# A minibinder at the edge of a lectin sheet

The target was the SUEL-type lectin domain of SML, an L-rhamnose-binding lectin from Scomberomorus niphonius: LSCDIGVISVQTALYGREDSETCIEGKSLQQISNTECSLLGAVDVLKSRCDGKKVCELSTNIFRPSDPCSDTYKYLQTKYNCF

The starting design was a 73-residue minibinder: MSKLKKLEIRIQIIPDEKGVSFQIRGNHPDIHGPAGPFKSVKEAQKKAEEIVKEYEKEFGLPVDITFVIGDPS

Modelled complex:
């Protein structure tokens, strides 16, 4: 994440899966069918790492120890802005 | 969408062993398409942020950005 003007403000975050249309290329139905998969507190984690910074690098590795749903192809989704 | 108050841009970055794929979409018809393959997620993110800055300048609107990064586990 980066801001040219202002600093990062994380608005939302998801680690898991909330739909069957994101990151689906080459995945089986079993990997994408669980759309009620989310890690509790993911937004707080990203806020603590990124809020108030001009640059913050994201990695799914920071969430992998806390797997909210096995056998589901997960993704990190975050919405942010610069204020 | 004829009357936009802000740009909403969604960037999807999917890493795999052969490289990193990249897609961009938004709430304006001019915001679309894949960007070429990248060697790393970091390079894809950097390019994505450059593209968003260009759209922000072109339209003169605030931008809400959604990043999606696939977990190849």
């Amino acid at each position: 994440l980066s801001c040219d003007i202002g600093v990062i403000s994380v608005q939302t975050a998801l680690y898991g899966r909330e739909d069957s249309e994101t990151c689906i290329e080459g995945k089986s139905l079993q990997q994408i069918s669980n759309t009620e998969c989310s890690l509790l507190g993911a937004v707080d984690v990203l806020k603590s790492r990124c809020d108030g910074k001009k640059v913050c690098e994201l990695s799914t590795n920071i969430f992998r120890p806390s797997d909210p749903c096995s056998d589901t192809y997960k993704y990190l989704q975050t919405k942010y802005n610069c204020f | 969408m004829s009357k936009l108050k802000k740009l909403e841009i969604r960037i999807q970055i999917i890493p795999d062993e052969k490289g990193v794929s990249f897609q961009i979409r938004g709430n304006h018809p001019d915001i679309h398409g894949p960007a070429g393959p990248f060697k790393s997620v970091k390079e894809a993110q950097k390019k994505a942020e450059e593209i968003v800055k260009e759209y922000e300048k072109e339209f003169g609107l605030p931008v809400d950005i959604t990043f999606v990064i696939g977990d190849p586990s």

The site centred on the target stretch from K74 to Y80, which paired with the binder's third strand through backbone hydrogen bonds. The binder's first strand reached target T22 and C23, while its helix lay against target E57 and the N-terminal L1, S2 and D4. All structures and binding effects here, however plausible, were computed rather than measured.

Each mutant was made from the best design so far, the baseline, and compared with it. Substitutions always refer to the binder.

## The paired strand and the helix beside it

The first mutant combined Q45V, at a helix residue that grazed target L58, with I65V, at a strand residue that packed against target Y80 and paired with its backbone. With these in the binder, predicted affinity held, and the baseline stayed. V65 lost that pairing, while binder E49 gained a hydrogen bond to target Y80, perhaps in compensation.

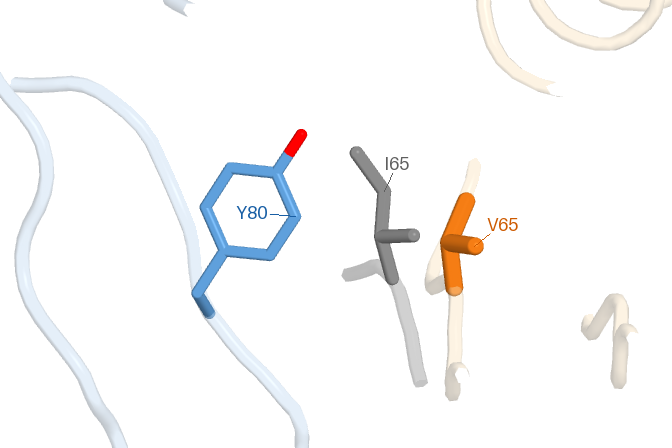
I65V beside target Y80, with the old side chain gray, the new one orange and the target's residues blue. Only one of the repeated predictions is pictured each time, with dashes for its possible hydrogen bonds; only those that persist from model to model count as bonds in the text.

Next came K53N, where the helix lysine touched target D4, and I69F, where the strand isoleucine lay against target L58 and T60. Per the model, the pair probably left recognition intact, and it was not kept. N53 hydrogen-bonded to target D4, and F69 shifted its packing to target L76. The backbone bond to L76 survived, which may explain the tolerance.

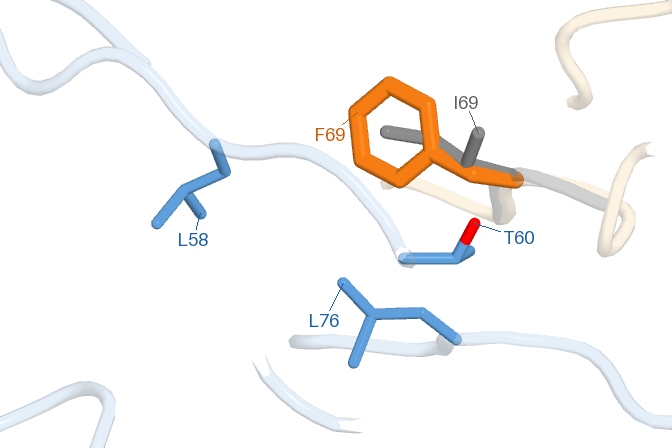
I69F with target L58, T60 and L76.

Q12E, K42F and D71E came together. Binder Q12 had bonded to the backbone of target C23, K42 had formed a salt bridge with target E57, and D71, just past the third strand, had engaged target Y15, T60, R64 and K74. This mutant was predicted to bind slightly more tightly and became the baseline.

E12 kept its bond, and F42 lay across target V55 and E57. E71 left target Y15 and R64 for Y73 and a salt bridge with K74. Glutamate's longer reach or phenylalanine's broad face may have helped, but neither was tested alone.

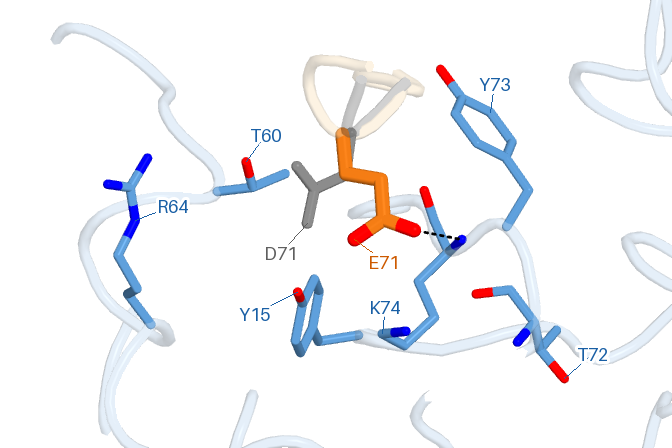
D71E among target Y15, T60, R64, Y73 and K74.

Another mutant carried E49Q, I65E and G70F. On the helix, E49 had hydrogen-bonded to target S2 and Y80. On the strand, I65 had brushed target T78 and K79, and G70 had sat near target C23 and Y73 to Y75. Predicted affinity was compromised. Q49 kept its bonds and E65 remained marginal, while F70 pressed on target T22, C23 and Y75. Binder E12 and I14 lost their hold on C23, suggesting that the ring displaced them.

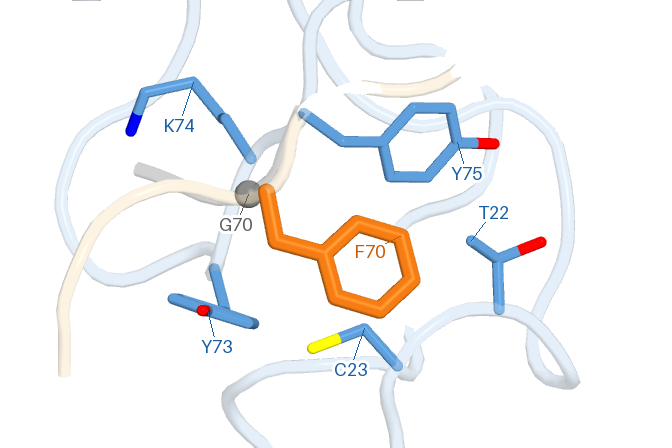
G70F with target T22, C23 and Y73 to Y75.

Consider E12K, F42E, E71D and P72N, at residues that had touched, respectively, target C23, V55 and E57, the Y73–K74 stretch, and T60 faintly. Relative to the baseline, modelled affinity was lowered. D71 regained target R64 and N72 bonded to target Y73, but K12 lost the hydrogen bond to target C23. E42 also put a negative charge beside target E57, a plausible source of repulsion.

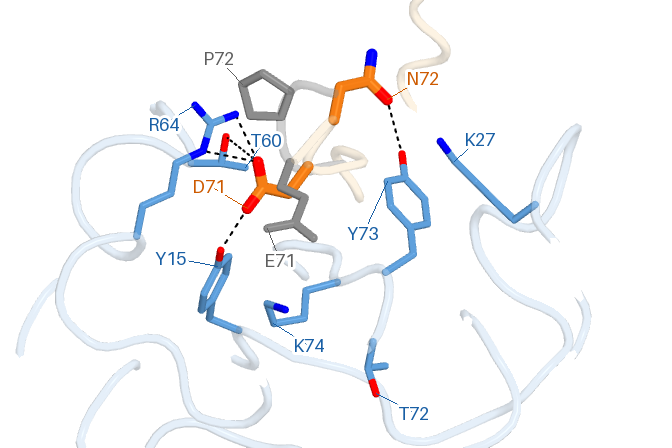
E71D and P72N with target Y15, T60, R64, Y73 and K74.

V68I alone enlarged a strand valine resting on target T22, Y75 and Q77. With it in place, computed affinity held steady, so valine stayed. Isoleucine touched the same residues, suggesting room for an extra carbon but little reward for it.

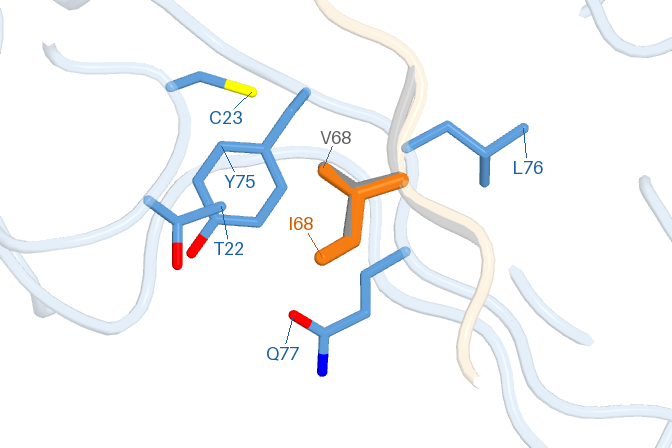
V68I against target T22, Y75 and Q77.

E49L and E71W replaced the glutamates bonded to target S2 and Y80 and to target Y73 and K74. According to the model, they probably impaired recognition. W71 packed widely, reaching target Y15, L58, F63 and L76, but lacked the salt bridge to K74, and L49 scarcely reached its neighbours. The added packing apparently did not repay the lost polar bonds.

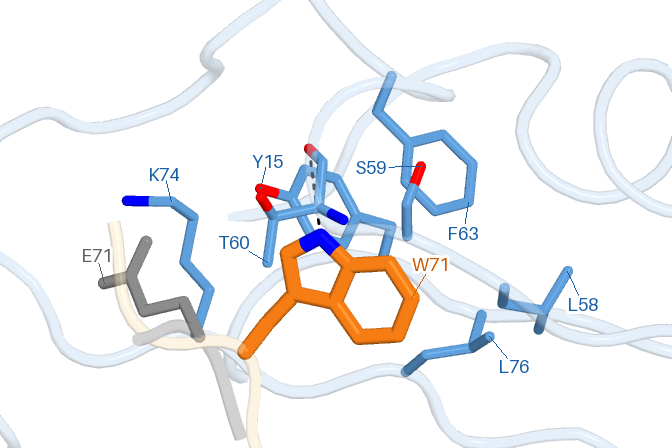
E71W among target Y15, L58, T60, F63, K74 and L76.

## The two ends of the third strand

D64E lengthened an acid salt-bridged to target K79, and I65A trimmed a side chain that only skimmed target T78 and K79. The mutant was predicted to bind slightly more tightly, and both substitutions were carried forward. E64 kept the bridge and now also packed against K79, while A65 stayed peripheral. The longer acid may have met the lysine more comfortably, though its effect was not isolated.

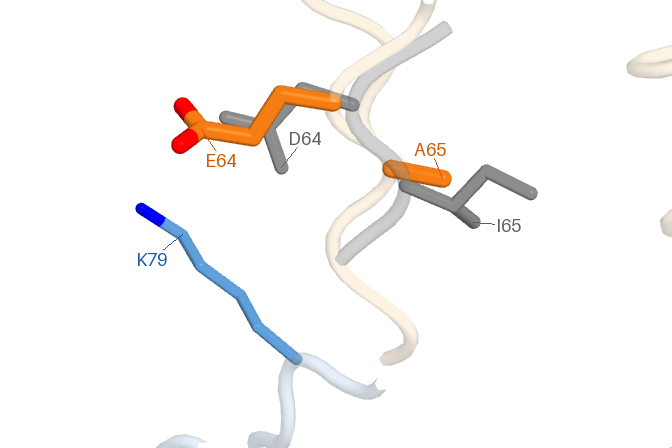
D64E and I65A beside target K79.

S73N changed the binder's last residue, which had grazed target K27. Expected affinity was essentially unaltered, and serine stayed. N73 hydrogen-bonded to K27, but a bond at a chain end, competing with water, may be worth little.

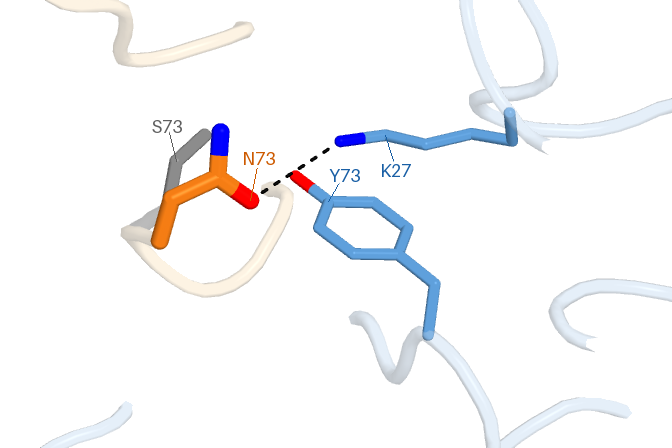
S73N with target K27 and Y73.

Take Q23R, V68I, G70A and S73N together. Binder Q23, on the second strand, had no lasting target contact. V68 lay on target T22, Y75 and Q77, G70 hovered near target C23 and Y73, and S73 near target K27. Predicted affinity was neither raised nor lowered, and the baseline stood. R23 stayed clear, I68 kept valine's partners, A70 packed against target C23 and Y73, and N73 bonded to target K27 and Y73. These added contacts brought no evident benefit.

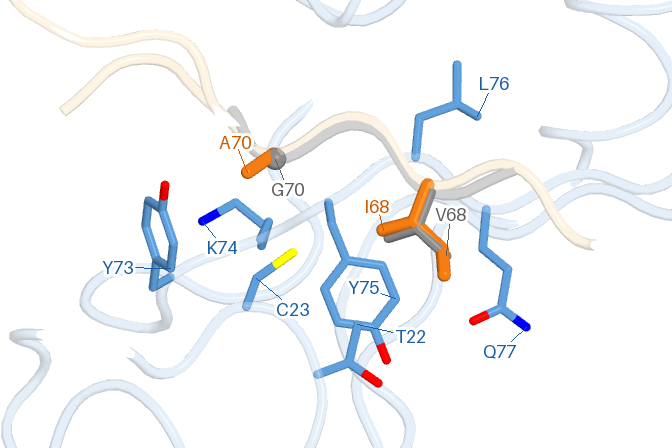
V68I and G70A with target T22, C23, Y73, Y75 and Q77.

Q45V removed an amide bonded to the backbone of target L1, C56 and L58, and came with G70A at the lightly touching glycine. When both went into the binder, modelled affinity held, and neither was retained. V45 rested on target L1, and A70 again met target C23 and Y73. New packing may have offset the lost hydrogen bonds.

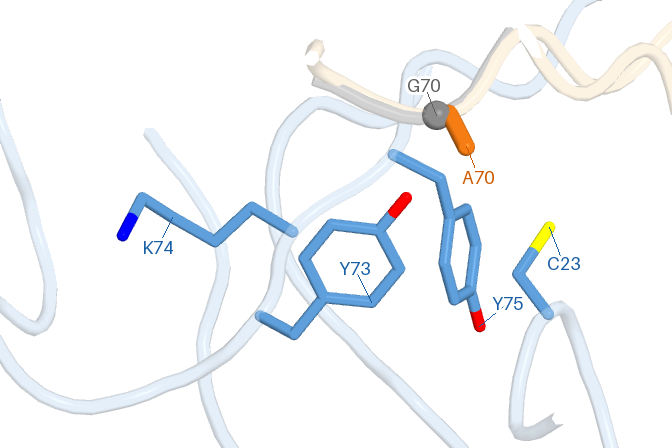
G70A with target C23 and Y73 to Y75.

## The face of the sheet and the surrounding loops

R10H, K53E, V68L and G70I followed. Binder R10 had hydrogen-bonded to target T22 and Q77, K53 had formed a salt bridge with target D4, and V68 and G70 had faced target Y75 and its neighbours. Per the model, recognition was probably severely impaired. The binder could not be placed reliably, so there were no new contacts to interpret. Repulsion from D4, crowding at binder position 70 and loss of the arginine's bonds were all possible causes.

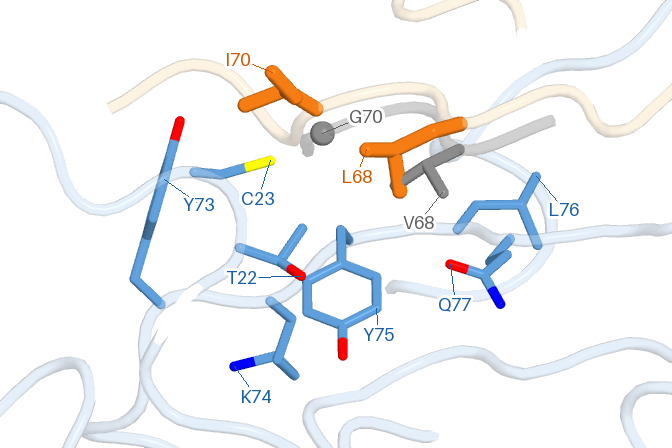
V68L and G70I with target T22, C23 and Y73 to Q77.

I51L, at a helix residue without steady target contact, was paired with V68I over target T22, Y75 and Q77. This mutant was predicted to bind more tightly and became the baseline. L51 stayed off the target and I68 kept the same partners, so the contacts did not explain the gain. Since V68I alone had been neutral on an earlier baseline, L51 may have adjusted the binder's own packing, alone or together with I68.

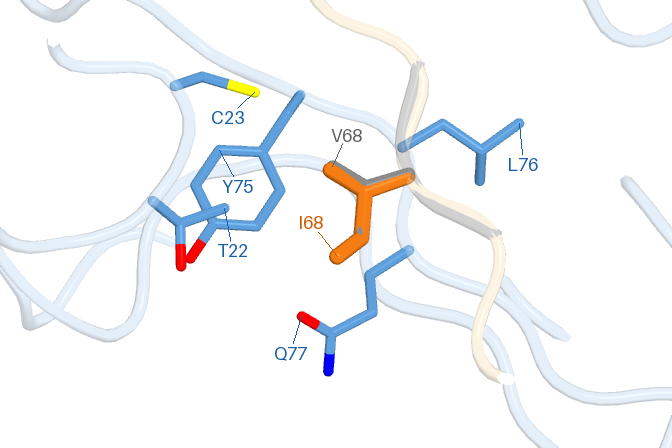
V68I with target T22, C23 and Y75 to Q77.

I14Y and T66E altered strand residues that packed against target C23 and against target Q77 and K79, respectively. Computed affinity was compromised. E66 added a hydrogen bond to Q77, but Y14 lost steady contact, and binder Q45 and E49 lost bonds to the target backbone. The tyrosine may have been too large for the spot beside C23, though E66 could have shared the blame.

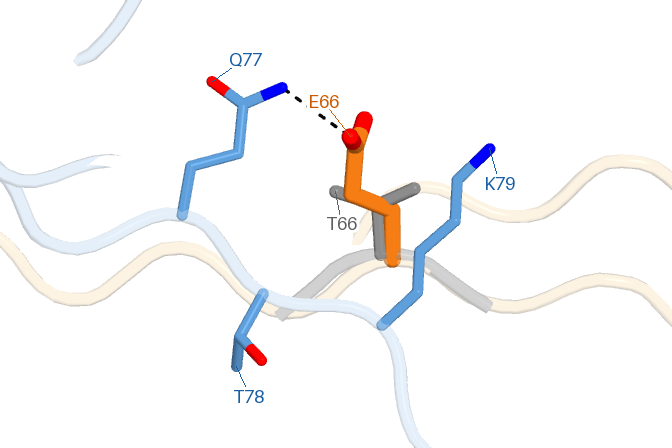
T66E beside target Q77, T78 and K79.

Consider D16M, at a loop aspartate with no lasting target contact. Predicted affinity was slightly raised, and methionine joined the baseline. M16 only brushed target E25, while binder S21 gained a hydrogen bond to that glutamate. Removing a negative charge near E25 may have mattered more than any packing by the methionine.

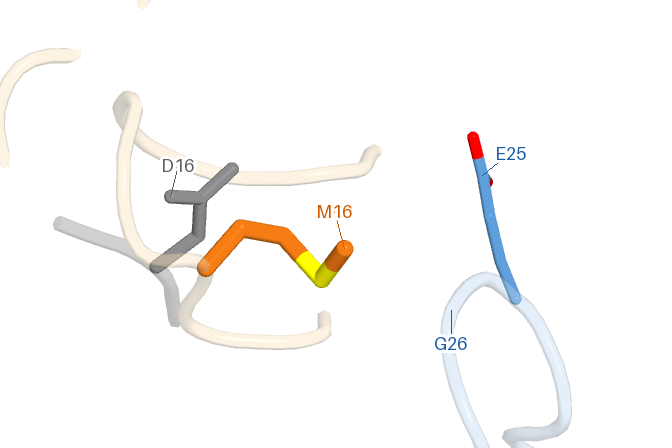
D16M near target E25 and G26.

The next mutant combined E64D, A65L, I68V and S73Q. Binder E64 had bridged to target K79, A65 had skimmed target T78 and K79, I68 had covered target T22, Y75 and Q77, and S73 had no steady partner. With these substitutions in place, expected affinity held, leaving the baseline unchanged. D64 kept the bridge, V68 kept the packing, and L65 and Q73 touched only lightly. The interactions that mattered had apparently survived.

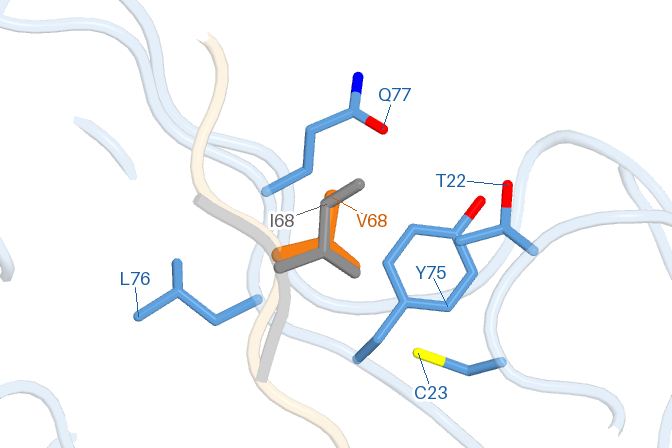
I68V against target T22, Y75 and Q77.

Q45V and G70A then recurred, with binder Q45 now bonded to the backbone of target L58 and G70 still close to target C23 and Y73. By the model's account, recognition probably remained intact, and the pair was set aside. V45 settled on target L1 and A70 on C23 and Y73, seemingly another even trade.

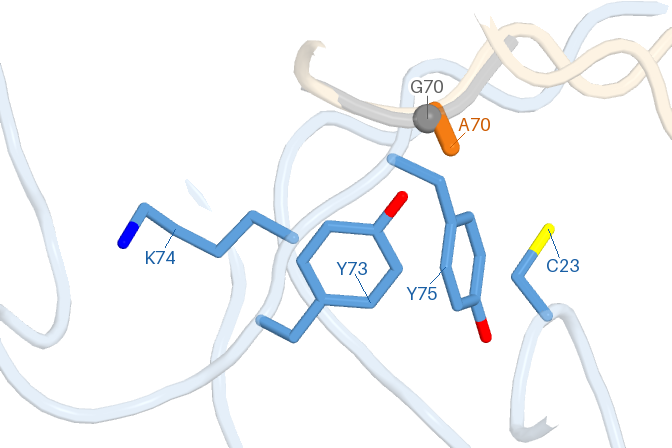
G70A beside target C23, Y73, K74 and Y75.

G70A, at that same glycine, also came with K5L, G33A and A35E, all at loop positions without steady target contact. This mutant was predicted to bind slightly more tightly, and all four were kept. The loop residues stayed away from the target. A70 packed against target C23 and Y73, and binder R10 gained a salt bridge to target D19. Those contacts had also appeared in neutral mutants, so the loop substitutions may have contributed indirectly.

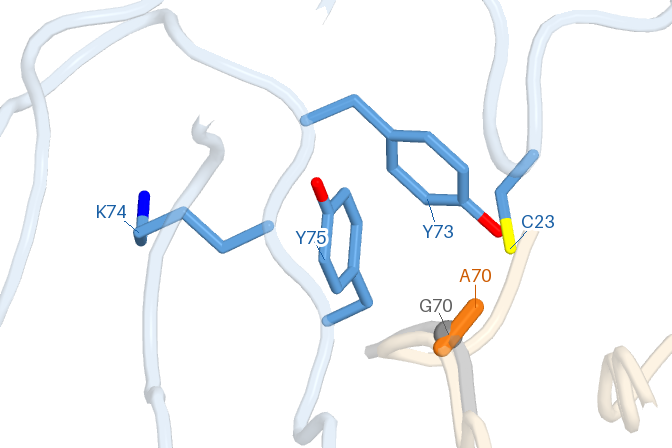
G70A among target C23 and Y73 to Y75.

## The helix at the target's N-terminus

E49L and T66S replaced a glutamate hydrogen-bonded to target L1, S2 and Y80 and a threonine lying on target Q77 and K79. Predicted affinity was badly compromised. L49 still touched L1 and S2, but its side chain could not hydrogen-bond. S66 kept only K79, and binder E12 lost target C23. Losing the polar network at binder position 49 was a likely cause, although T66S could not be excluded.

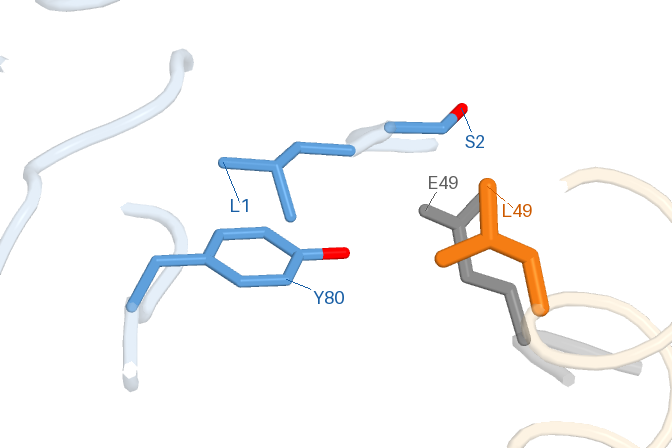
E49L with target L1, S2 and Y80.

## What this target wants from a binder

The best design carried K5L, Q12E, D16M, G33A, A35E, K42F, I51L, D64E, I65A, V68I, G70A and D71E. Its interface was modelled with confidence, and it was predicted to bind far better than the start.

Its sequence was: MSKLLKLEIRIEIIPMEKGVSFQIRGNHPDIHAPEGPFKSVFEAQKKAEELVKEYEKEFGLPVEATFIIAEPS

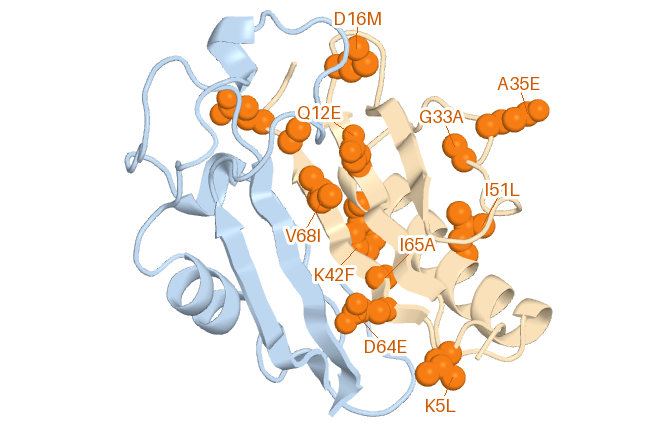
The final complex, with the target pale blue, the binder pale orange and side chains that differ from the start as orange spheres.

The predictions favored a strand paired with the target's edge, with backbone bonds from binder F67, I69 and E71 to target T78, L76 and K74. Along it, they accepted either acid at 64 for target K79, threonine at 66, and valine or isoleucine at 68 over target T22, Y75 and Q77. Position 70 suited glycine or alanine, while 65 tolerated several aliphatic side chains.

On one flank, the favored designs placed R10, E12 and I14 against the target loop from D19 to C23, with uncharged M16 near target E25. On the other, they placed F42 over target V55 and E57, K53 beside target D4, and E49 within hydrogen-bonding reach of target L1, S2 and Y80.

The predictions disfavored mutants that replaced binder E49, put bulky side chains at 70, introduced large aromatics at 14 or 71, or set acids against target E57 or D4. Each of these cautions came from combined substitutions, so the blame on any one position remained an inference.